Side-chain edits to a minibinder against a putative pre-16S rRNA nuclease

The starting design was a 64-residue minibinder that laid one face of its β-sheet and its helix against a putative pre-16S rRNA nuclease from Candidatus Uhrbacteria. All structures and binding outcomes described here were computed, not measured.

Target sequence: MTRVLGIDFGTKRLGLAFGDPLTGVAVPIDTVELHGNDPVKVVWGMIERDGYDHVVVGAPSDPTSKLHQAVVAFAKQLRNVSGITVTLVDEHLTTNIADQLAREHGGASHDDSLAAMLIVEEFLHEIASRFTKASRDKSQRSQ

Starting binder sequence: ERRVIVRVRAFREGLLITVTLYEEDGDYILRIETSDGEVLTQRVKLGGMSREFIIRFFRRALAQ

A model of the two together, with the target as the first chain:
């Protein structure tokens, strides 16, 4: 089975989640404080320990932002050391969903592991949509 | 001991899939089993989420 690791990337802390493409299930797994450690080494250690096949990382929509550039650099370095696929997911979509879920269950939406879970959920939904709907649906929504 | 919180079954891609979330020794574990004999387990951080929210969330994910 394929194991997807989702990351809500920050310079001080990583939110982490797991995803399974077969079921579409995404779950939060941890929040990790970096304490100045290299996030590439931290995540690669997790990949070696737990056997992830694919990493997805949330990225800010603005490609000129410092955080977006840090995510791109992180993804490039992680690909180089691990050899696995690393995919970026637009964070603005996941933020909206997180706010909706928080309102539905009355909690705050800023848990980093929950944010990572939503990044994974969006990725899993997108890949299922591209393969399944493209083969069955001959028209695309124009909206 | 292991305590089952939620178990959901789904049929996808010709496989019967059983997804179980359980508590064991203070940890939450996600278990995914397929009818061809494959098994996956994953430790889960639930944080402050209620059991009701967790059950609704898993059912939503599997309904897609």
């Amino acid at each position: 089975m394929t194991r997807v690791l989702g990351i809500d990337f920050g310079t001080k802390r990583l939110g982490l989640a797991f995803g399974d493409p077969l079921t579409g299930v995404a779950v939060p797994i941890d929040t990790v404080e970096l304490h100045g450690n290299d996030p590439v080494k931290v995540v690669w250690g997790m990949i070696e320990r737990d056997g992830y096949d694919h990493v997805v990382v949330g990225a800010p929509s603005d490609p000129t932002s410092k955080l977006h550039q840090a995510v791109v650099a992180f993804a490039k370095q992680l690909r180089n050391v691990s050899g696995i696929t690393v995919t970026l997911v637009d964070e603005h979509l996941t933020t909206n969903i997180a706010d909706q879920l928080a309102r539905e269950h009355g909690g705050a939406s800023h848990d980093d592991s929950l944010a990572a879970m939503l990044i994974v959920e969006e990725f899993l939904h997108e890949i299922a949509s591209r393969f399944t709907k493209a083969s069955r649906d001959k028209s695309q929504r124009s909206q | 001991e292991r305590r089952v919180i939620v178990r959901v079954r789904a049929f996808r891609e010709g496989l019967l899939i059983t997804v179980t979330l359980y508590e064991e020794d203070g940890d939450y574990i996600l278990r995914i089993e397929t009818s061809d004999g494959e098994v996956l387990t994953q430790r889960v951080k639930l944080g402050g989420m209620s059991r009701e929210f967790i059950i609704r969330f898993f059912r939503r994910a599997l309904a897609q």

On the binder's sheet, Ile17, Leu30, Ile32 and Leu40 covered a largely nonpolar target surface that included Phe18, Leu22, Thr23 and Val27. Binder Gln42 and the backbone of Thr41 hydrogen-bonded to target Arg3. From the binder's helix, Phe53 reached target His105, Phe57 rested on target Met117, and Arg60 formed a salt bridge with target Glu121. Each design was made from, and compared with, the best one so far, called the reference.

The edit L30V, in the binder's third strand, was predicted to bind far better and became the reference. Valine touched the same target residues as leucine, Phe18 and Val27, but the binder settled into a different position. Its Ile32 left target Asp20 and gained Phe18 and Val25, while its Glu38 replaced Ile17 against target Leu22. The shorter side chain, well suited to a strand, may have let the sheet fit the nonpolar surface more closely.

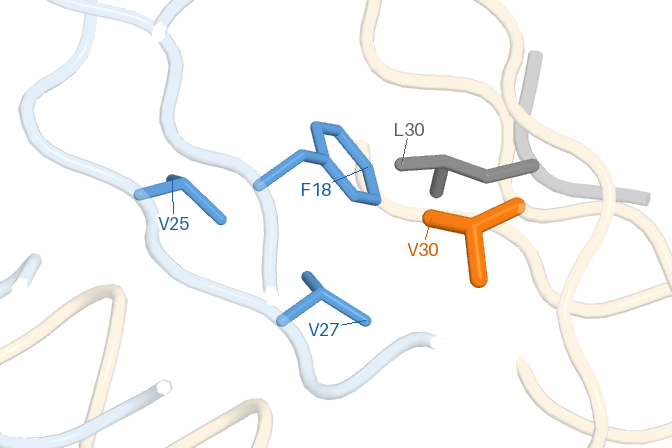
L30V beside target Phe18, Val25 and Val27, with the old side chain in gray, the new one in orange and target residues in blue. These views use one predicted model apiece and draw its polar contacts as dashes; the description keeps to bonds found in a majority of the models.

In the binder's helix, R56L came out behind in the prediction and was dropped. Arg56 in the reference formed a salt bridge with target Glu104, whereas leucine found no lasting partner. Losing that charge pair was the likely cost.

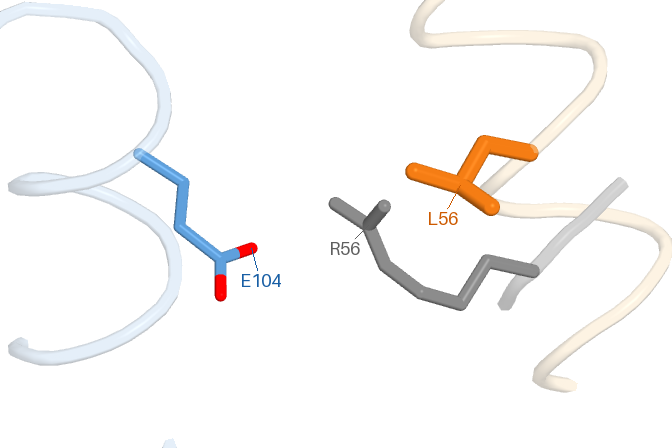
R56L with target Glu104.

The edit V44L, in the loop after the fourth strand, was strongly disfavored by the calculation and was not kept. Valine had rested on target Ile29, but leucine only grazed Val27, Pro28 and Ile29. Binder Val30 also lost target Val27, and binder Gln64 lost target His125. The longer side chain apparently fitted poorly enough to disturb other parts of the interface.

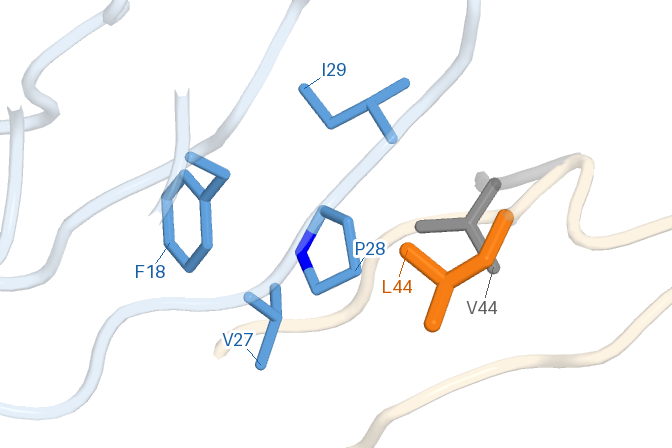
V44L among target Phe18, Val27, Pro28 and Ile29.

Combining a loop edit with a helix edit, G48S+F53Q was predicted to be tolerated, leaving the reference unchanged. Ser48 lost the hydrogen bond that the glycine backbone had made to target His105. Gln53 stayed against that histidine and bonded to its backbone, but gave up the phenylalanine's contact with target Leu114, which binder Phe57 picked up. These gains and losses may have cancelled.

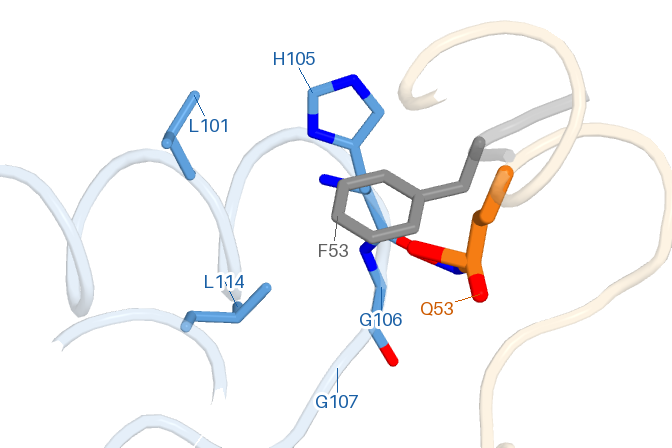
F53Q near target Leu101, His105 and Leu114.

At the binder's C-terminus, Q64R came out level with the reference and was not adopted. Glutamine had touched target Glu121 and hydrogen-bonded to His125. Arginine left the histidine and formed a salt bridge with Glu121, seemingly trading one polar interaction for another of similar worth.

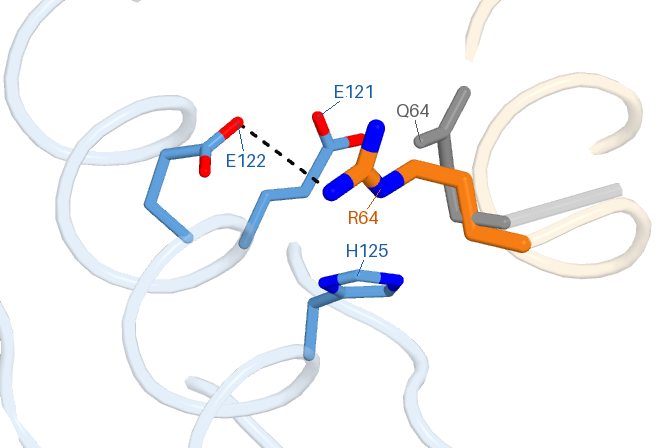
Q64R with target Glu121, Glu122 and His125.

The helix edit F57H was predicted to bind worse and was discarded. Phenylalanine had lain against target Val27, Pro28 and Met117. Histidine kept Met117, reached Glu121 and hydrogen-bonded to the backbone of target Ala26, but lost Val27 and Pro28. Binder Val30 also parted from target Phe18. The new bond probably could not repay the loss of nonpolar contact.

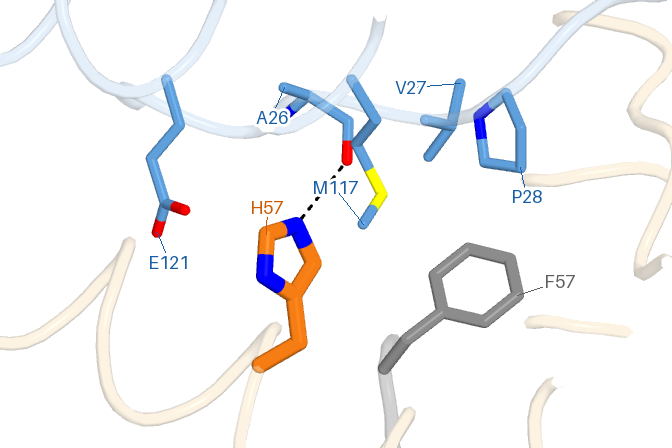
F57H beside target Ala26, Val27, Pro28, Met117 and Glu121.

In the fourth strand, Q42W was computed to be highly unfavorable and was set aside. Gln42 had hydrogen-bonded to target Arg3, Asp50 and Tyr52 while lying against Phe18 and Ile29. With tryptophan, the binder could not be placed reliably. A glutamine amide both donates and accepts hydrogen bonds, and a bulky indole presumably matched neither the space nor the partners.

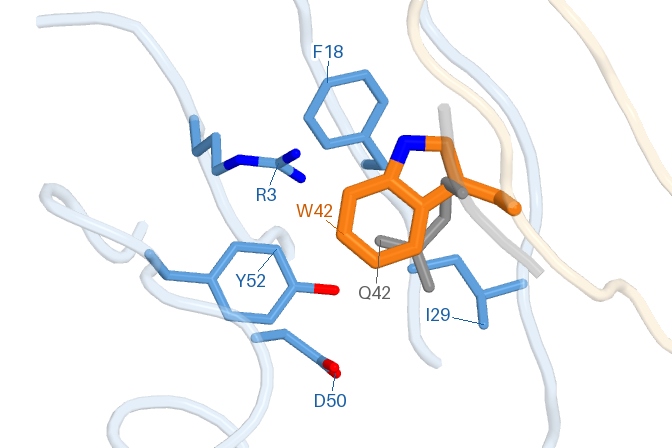
Q42W with target Arg3, Phe18, Ile29, Asp50 and Tyr52.

The design Q42F+F58Y came out far behind in the prediction, and neither edit was retained. It too yielded no dependable binding arrangement. Phenylalanine at position 42 could make none of the glutamine's side-chain hydrogen bonds, whereas Phe58, in the binder's helix, had only brushed target Val27. This made position 42 the likelier cause, although the edits were not separated.

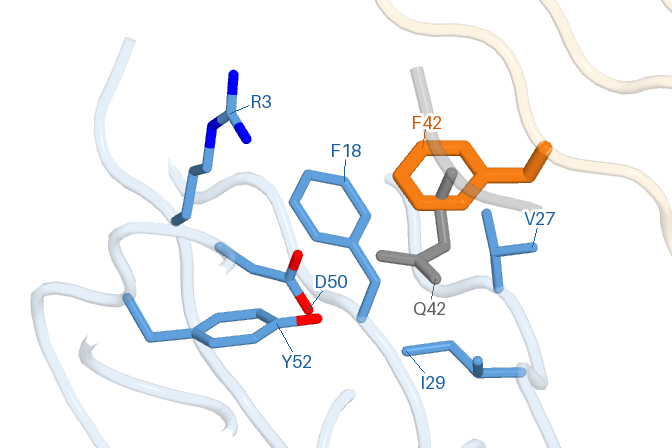
Q42F among target Arg3, Phe18, Ile29, Asp50 and Tyr52.

In the loop before the helix, M49R was computed to be neutral, and the reference stood. Methionine had touched target His105, His110 and Leu114. Arginine instead met target Pro28, formed a salt bridge with Asp111 and hydrogen-bonded to Ser113, while binder Leu46 lost its own contact with Pro28. The position seemed able to exchange nonpolar contacts for polar ones at little cost.

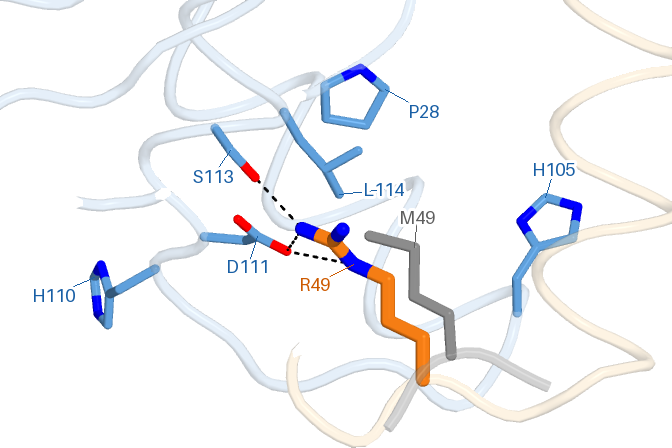
M49R near target Pro28, His105, His110, Asp111, Ser113 and Leu114.

The edit Q42K was predicted to bind far worse and was rejected. Lysine preserved the contacts with target Phe18 and Ile29 and the hydrogen bond to Tyr52, and it formed a salt bridge with Asp50. It lost the bond to target Arg3, however. Lysine's charged group cannot accept a hydrogen bond, and placing it near an arginine may have outweighed the new salt bridge.

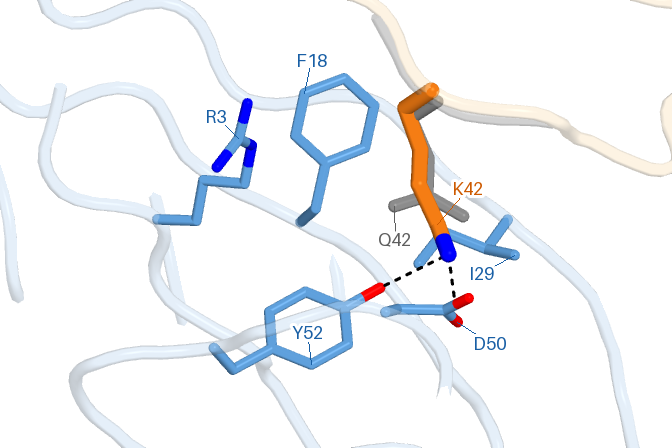
Q42K beside target Arg3, Phe18, Ile29, Asp50 and Tyr52.

The paired loop edits L46H+S50N were predicted to be severely damaging and went no further. Leu46 had rested on target Pro28 and Ser50 had skimmed target His105, but neither replacement held a consistent contact. Binder Phe57 also moved from target Val27 and Pro28 toward Leu101 and Leu114, and binder Val30 lost target Phe18. Poorer coverage of the target's strands was a plausible cause, though it could not be assigned to either edit alone.

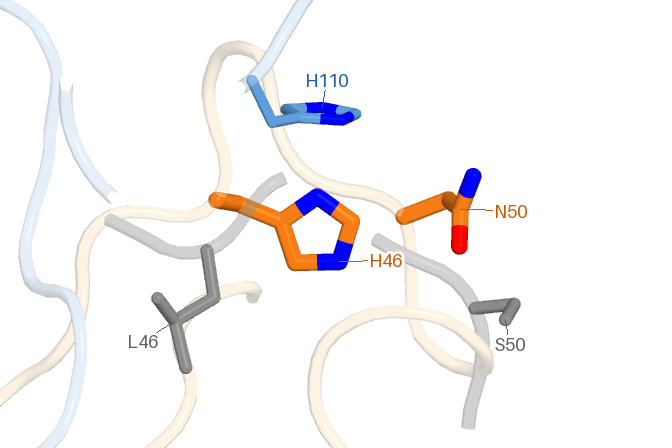
L46H+S50N near target His110, with the old binder overlaid on the new pose.

In the fourth strand, L40Q was favored by the calculation and joined L30V in the reference. Glutamine kept leucine's contacts with target Arg3, Phe18 and Asp20 and added hydrogen bonds to Arg3 and the backbone of Thr2. Binder Gln42 gained contact with target Tyr52, although binder Val30 and Phe53 lost target Phe18 and Leu114, respectively. This partly charged site may have suited glutamine better than it did a large nonpolar side chain.

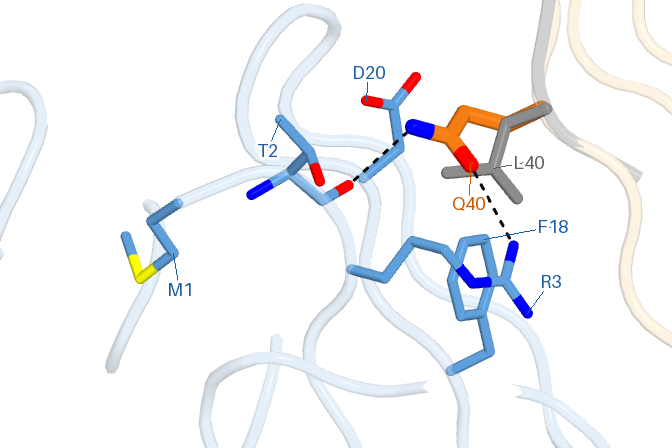
L40Q with target Met1, Thr2, Arg3, Phe18 and Asp20.

At the same position, Q40V was predicted to bind about as well, so glutamine stayed. Valine touched target Phe18 and Asp20 but made neither hydrogen bond. Those bonds were therefore unlikely to be the whole reason for glutamine's advantage over leucine. Side-chain shape may have mattered too, but the contacts did not settle the question.

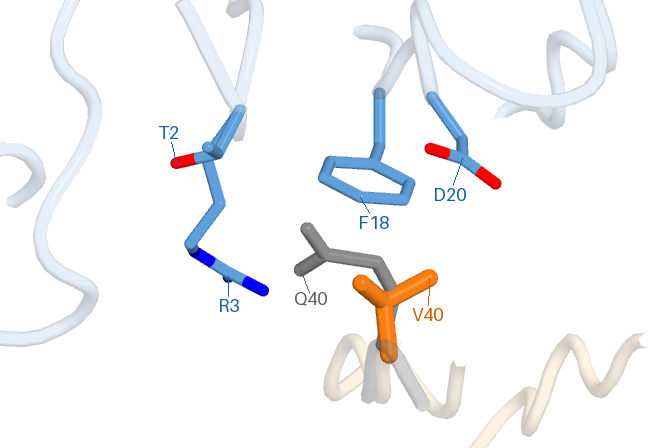
Q40V with target Thr2, Arg3, Phe18 and Asp20.

The design Q42Y+V44M was heavily disfavored by the calculation and was abandoned. Both original residues had touched target Ile29, and Gln42 had bonded to target Arg3 and Tyr52. After the edits, no trustworthy placement of the binder emerged. Either could have been responsible, since enlarging each position alone had already been costly.

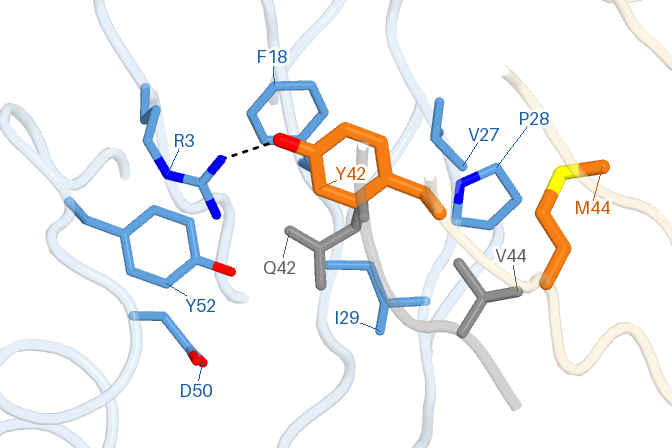
Q42Y+V44M among target Arg3, Phe18, Val27, Ile29, Asp50 and Tyr52.

The loop edit M49Y was predicted to be tolerated but was not carried forward. Methionine in this reference touched target His105 and His110, with a backbone hydrogen bond to the former. Tyrosine instead bonded to target Asp111 and lay against Leu114, and binder Gly47 lost its backbone bond to target His110. As with arginine, one set of contacts appeared to substitute for another.

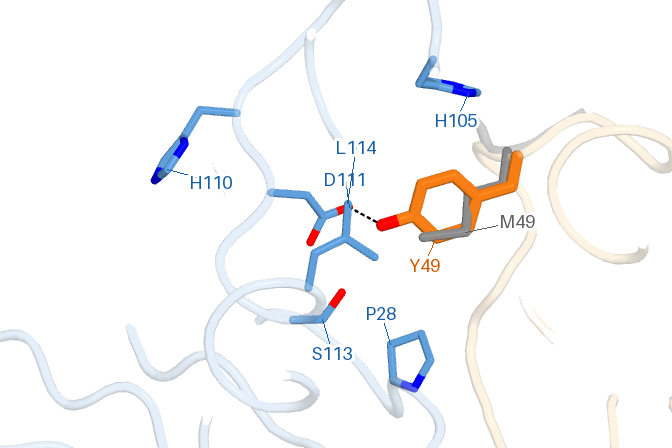
M49Y near target His105, His110, Asp111 and Leu114.

With edits in the first strand and the helix, R12K+F57M came out ahead in the prediction and became the reference. Lys12 kept arginine's hydrogen bond to the backbone of target Thr23. Met57 held target Pro28 and Met117 but released Val27, which binder Phe58 took up. Binder Met49 gained target Pro28, and binder Phe53 regained target Leu114. A close approach between two positive charges, binder Arg43 and target Arg49, also disappeared. A flexible nonpolar methionine may have let its neighbors settle, although neither edit was tested alone.

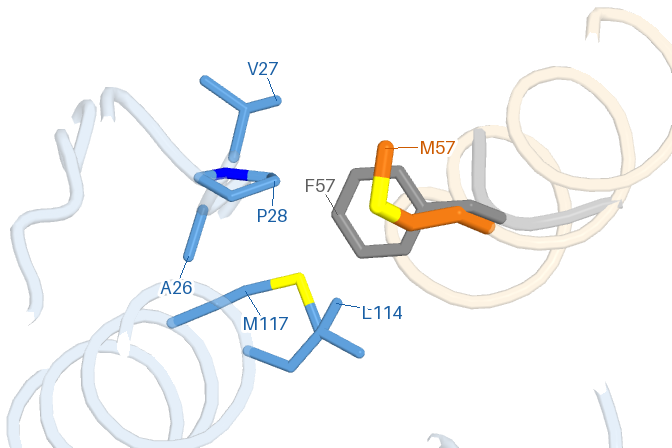
F57M beside target Val27, Pro28, Leu114 and Met117.

The design Q40W+Q64R was computed to be very unfavorable and was not kept. Tryptophan spread across target Met1, Arg3, Phe18, Gly19, Asp20 and Tyr52 but lacked glutamine's hydrogen bonds. The backbone bond from binder Thr41 to target Arg3 was lost, as were the contacts of binder Ile32 and Glu38 with target Thr23 and Leu22. Arg64 again paired with target Glu121. Because Q64R had been neutral in an earlier reference, the probable cause was tryptophan's bulk displacing the strand.

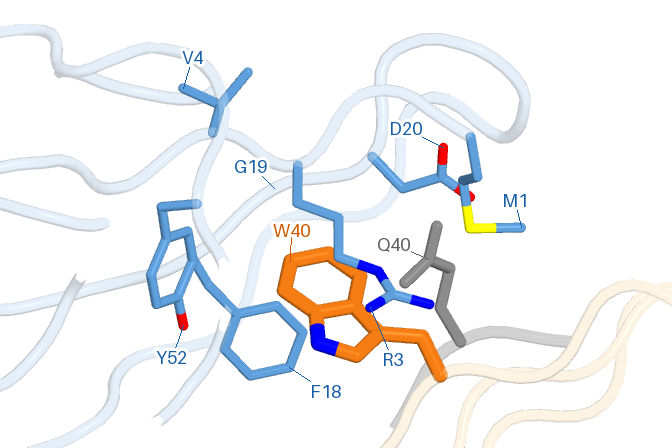
Q40W among target Met1, Arg3, Phe18, Asp20 and Tyr52.

In the first strand, K12A came out about even in the prediction, and lysine was retained. Alanine lost the hydrogen bond to the backbone of target Thr23, and binder Arg43 again approached target Arg49. Neither change seemed to matter much, which indirectly suggested that F57M had supplied the earlier gain.

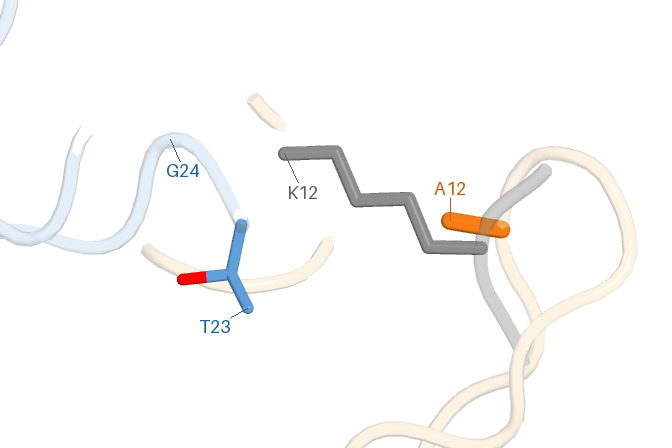
K12A with target Thr23 and Gly24.

The best design overall carried R12K+L30V+L40Q+F57M. It was predicted to bind far better than the starting design, and its interface was modelled with confidence.

Final binder sequence: ERRVIVRVRAFKEGLLITVTLYEEDGDYIVRIETSDGEVQTQRVKLGGMSREFIIRMFRRALAQ

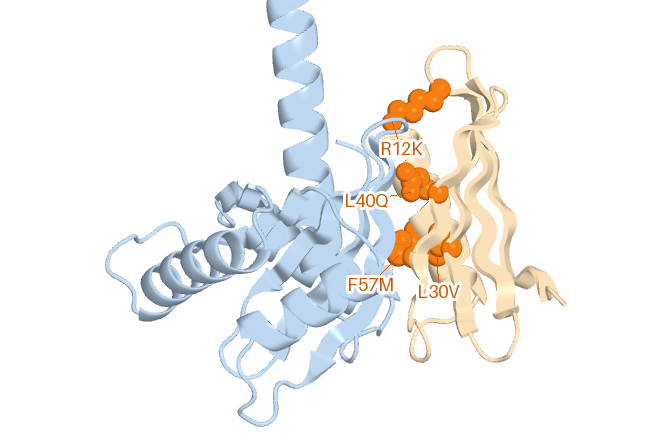
The final complex, with the target in pale blue, the binder in pale orange and the side chains that differ from the start as orange spheres.

Against this target, the predictions favored a binder that fitted closely over Phe18 and the stretch from Val25 to Ile29 while satisfying the polar residues alongside. Binder position 42 appeared the most demanding. Glutamine there linked target Arg3, Asp50 and Tyr52, and every design with lysine or an aromatic residue in its place fell far behind. Valine was strongly preferred to leucine at positions 30 and 44, and position 40 was served about equally by glutamine or valine. Around target Pro28 and Met117, the calculations favored designs with Leu46 and a nonpolar residue at binder position 57, with methionine in the best of them. Positions 12, 49 and 64 accepted quite different side chains.

The predictions argued against adding bulk at binder positions 40, 42 and 44, putting histidine in place of the nonpolar residues over target Pro28, and removing binder Arg56, which had paired with target Glu104. An added hydrogen bond or salt bridge did not by itself improve predicted binding when an existing interaction was given up to make it.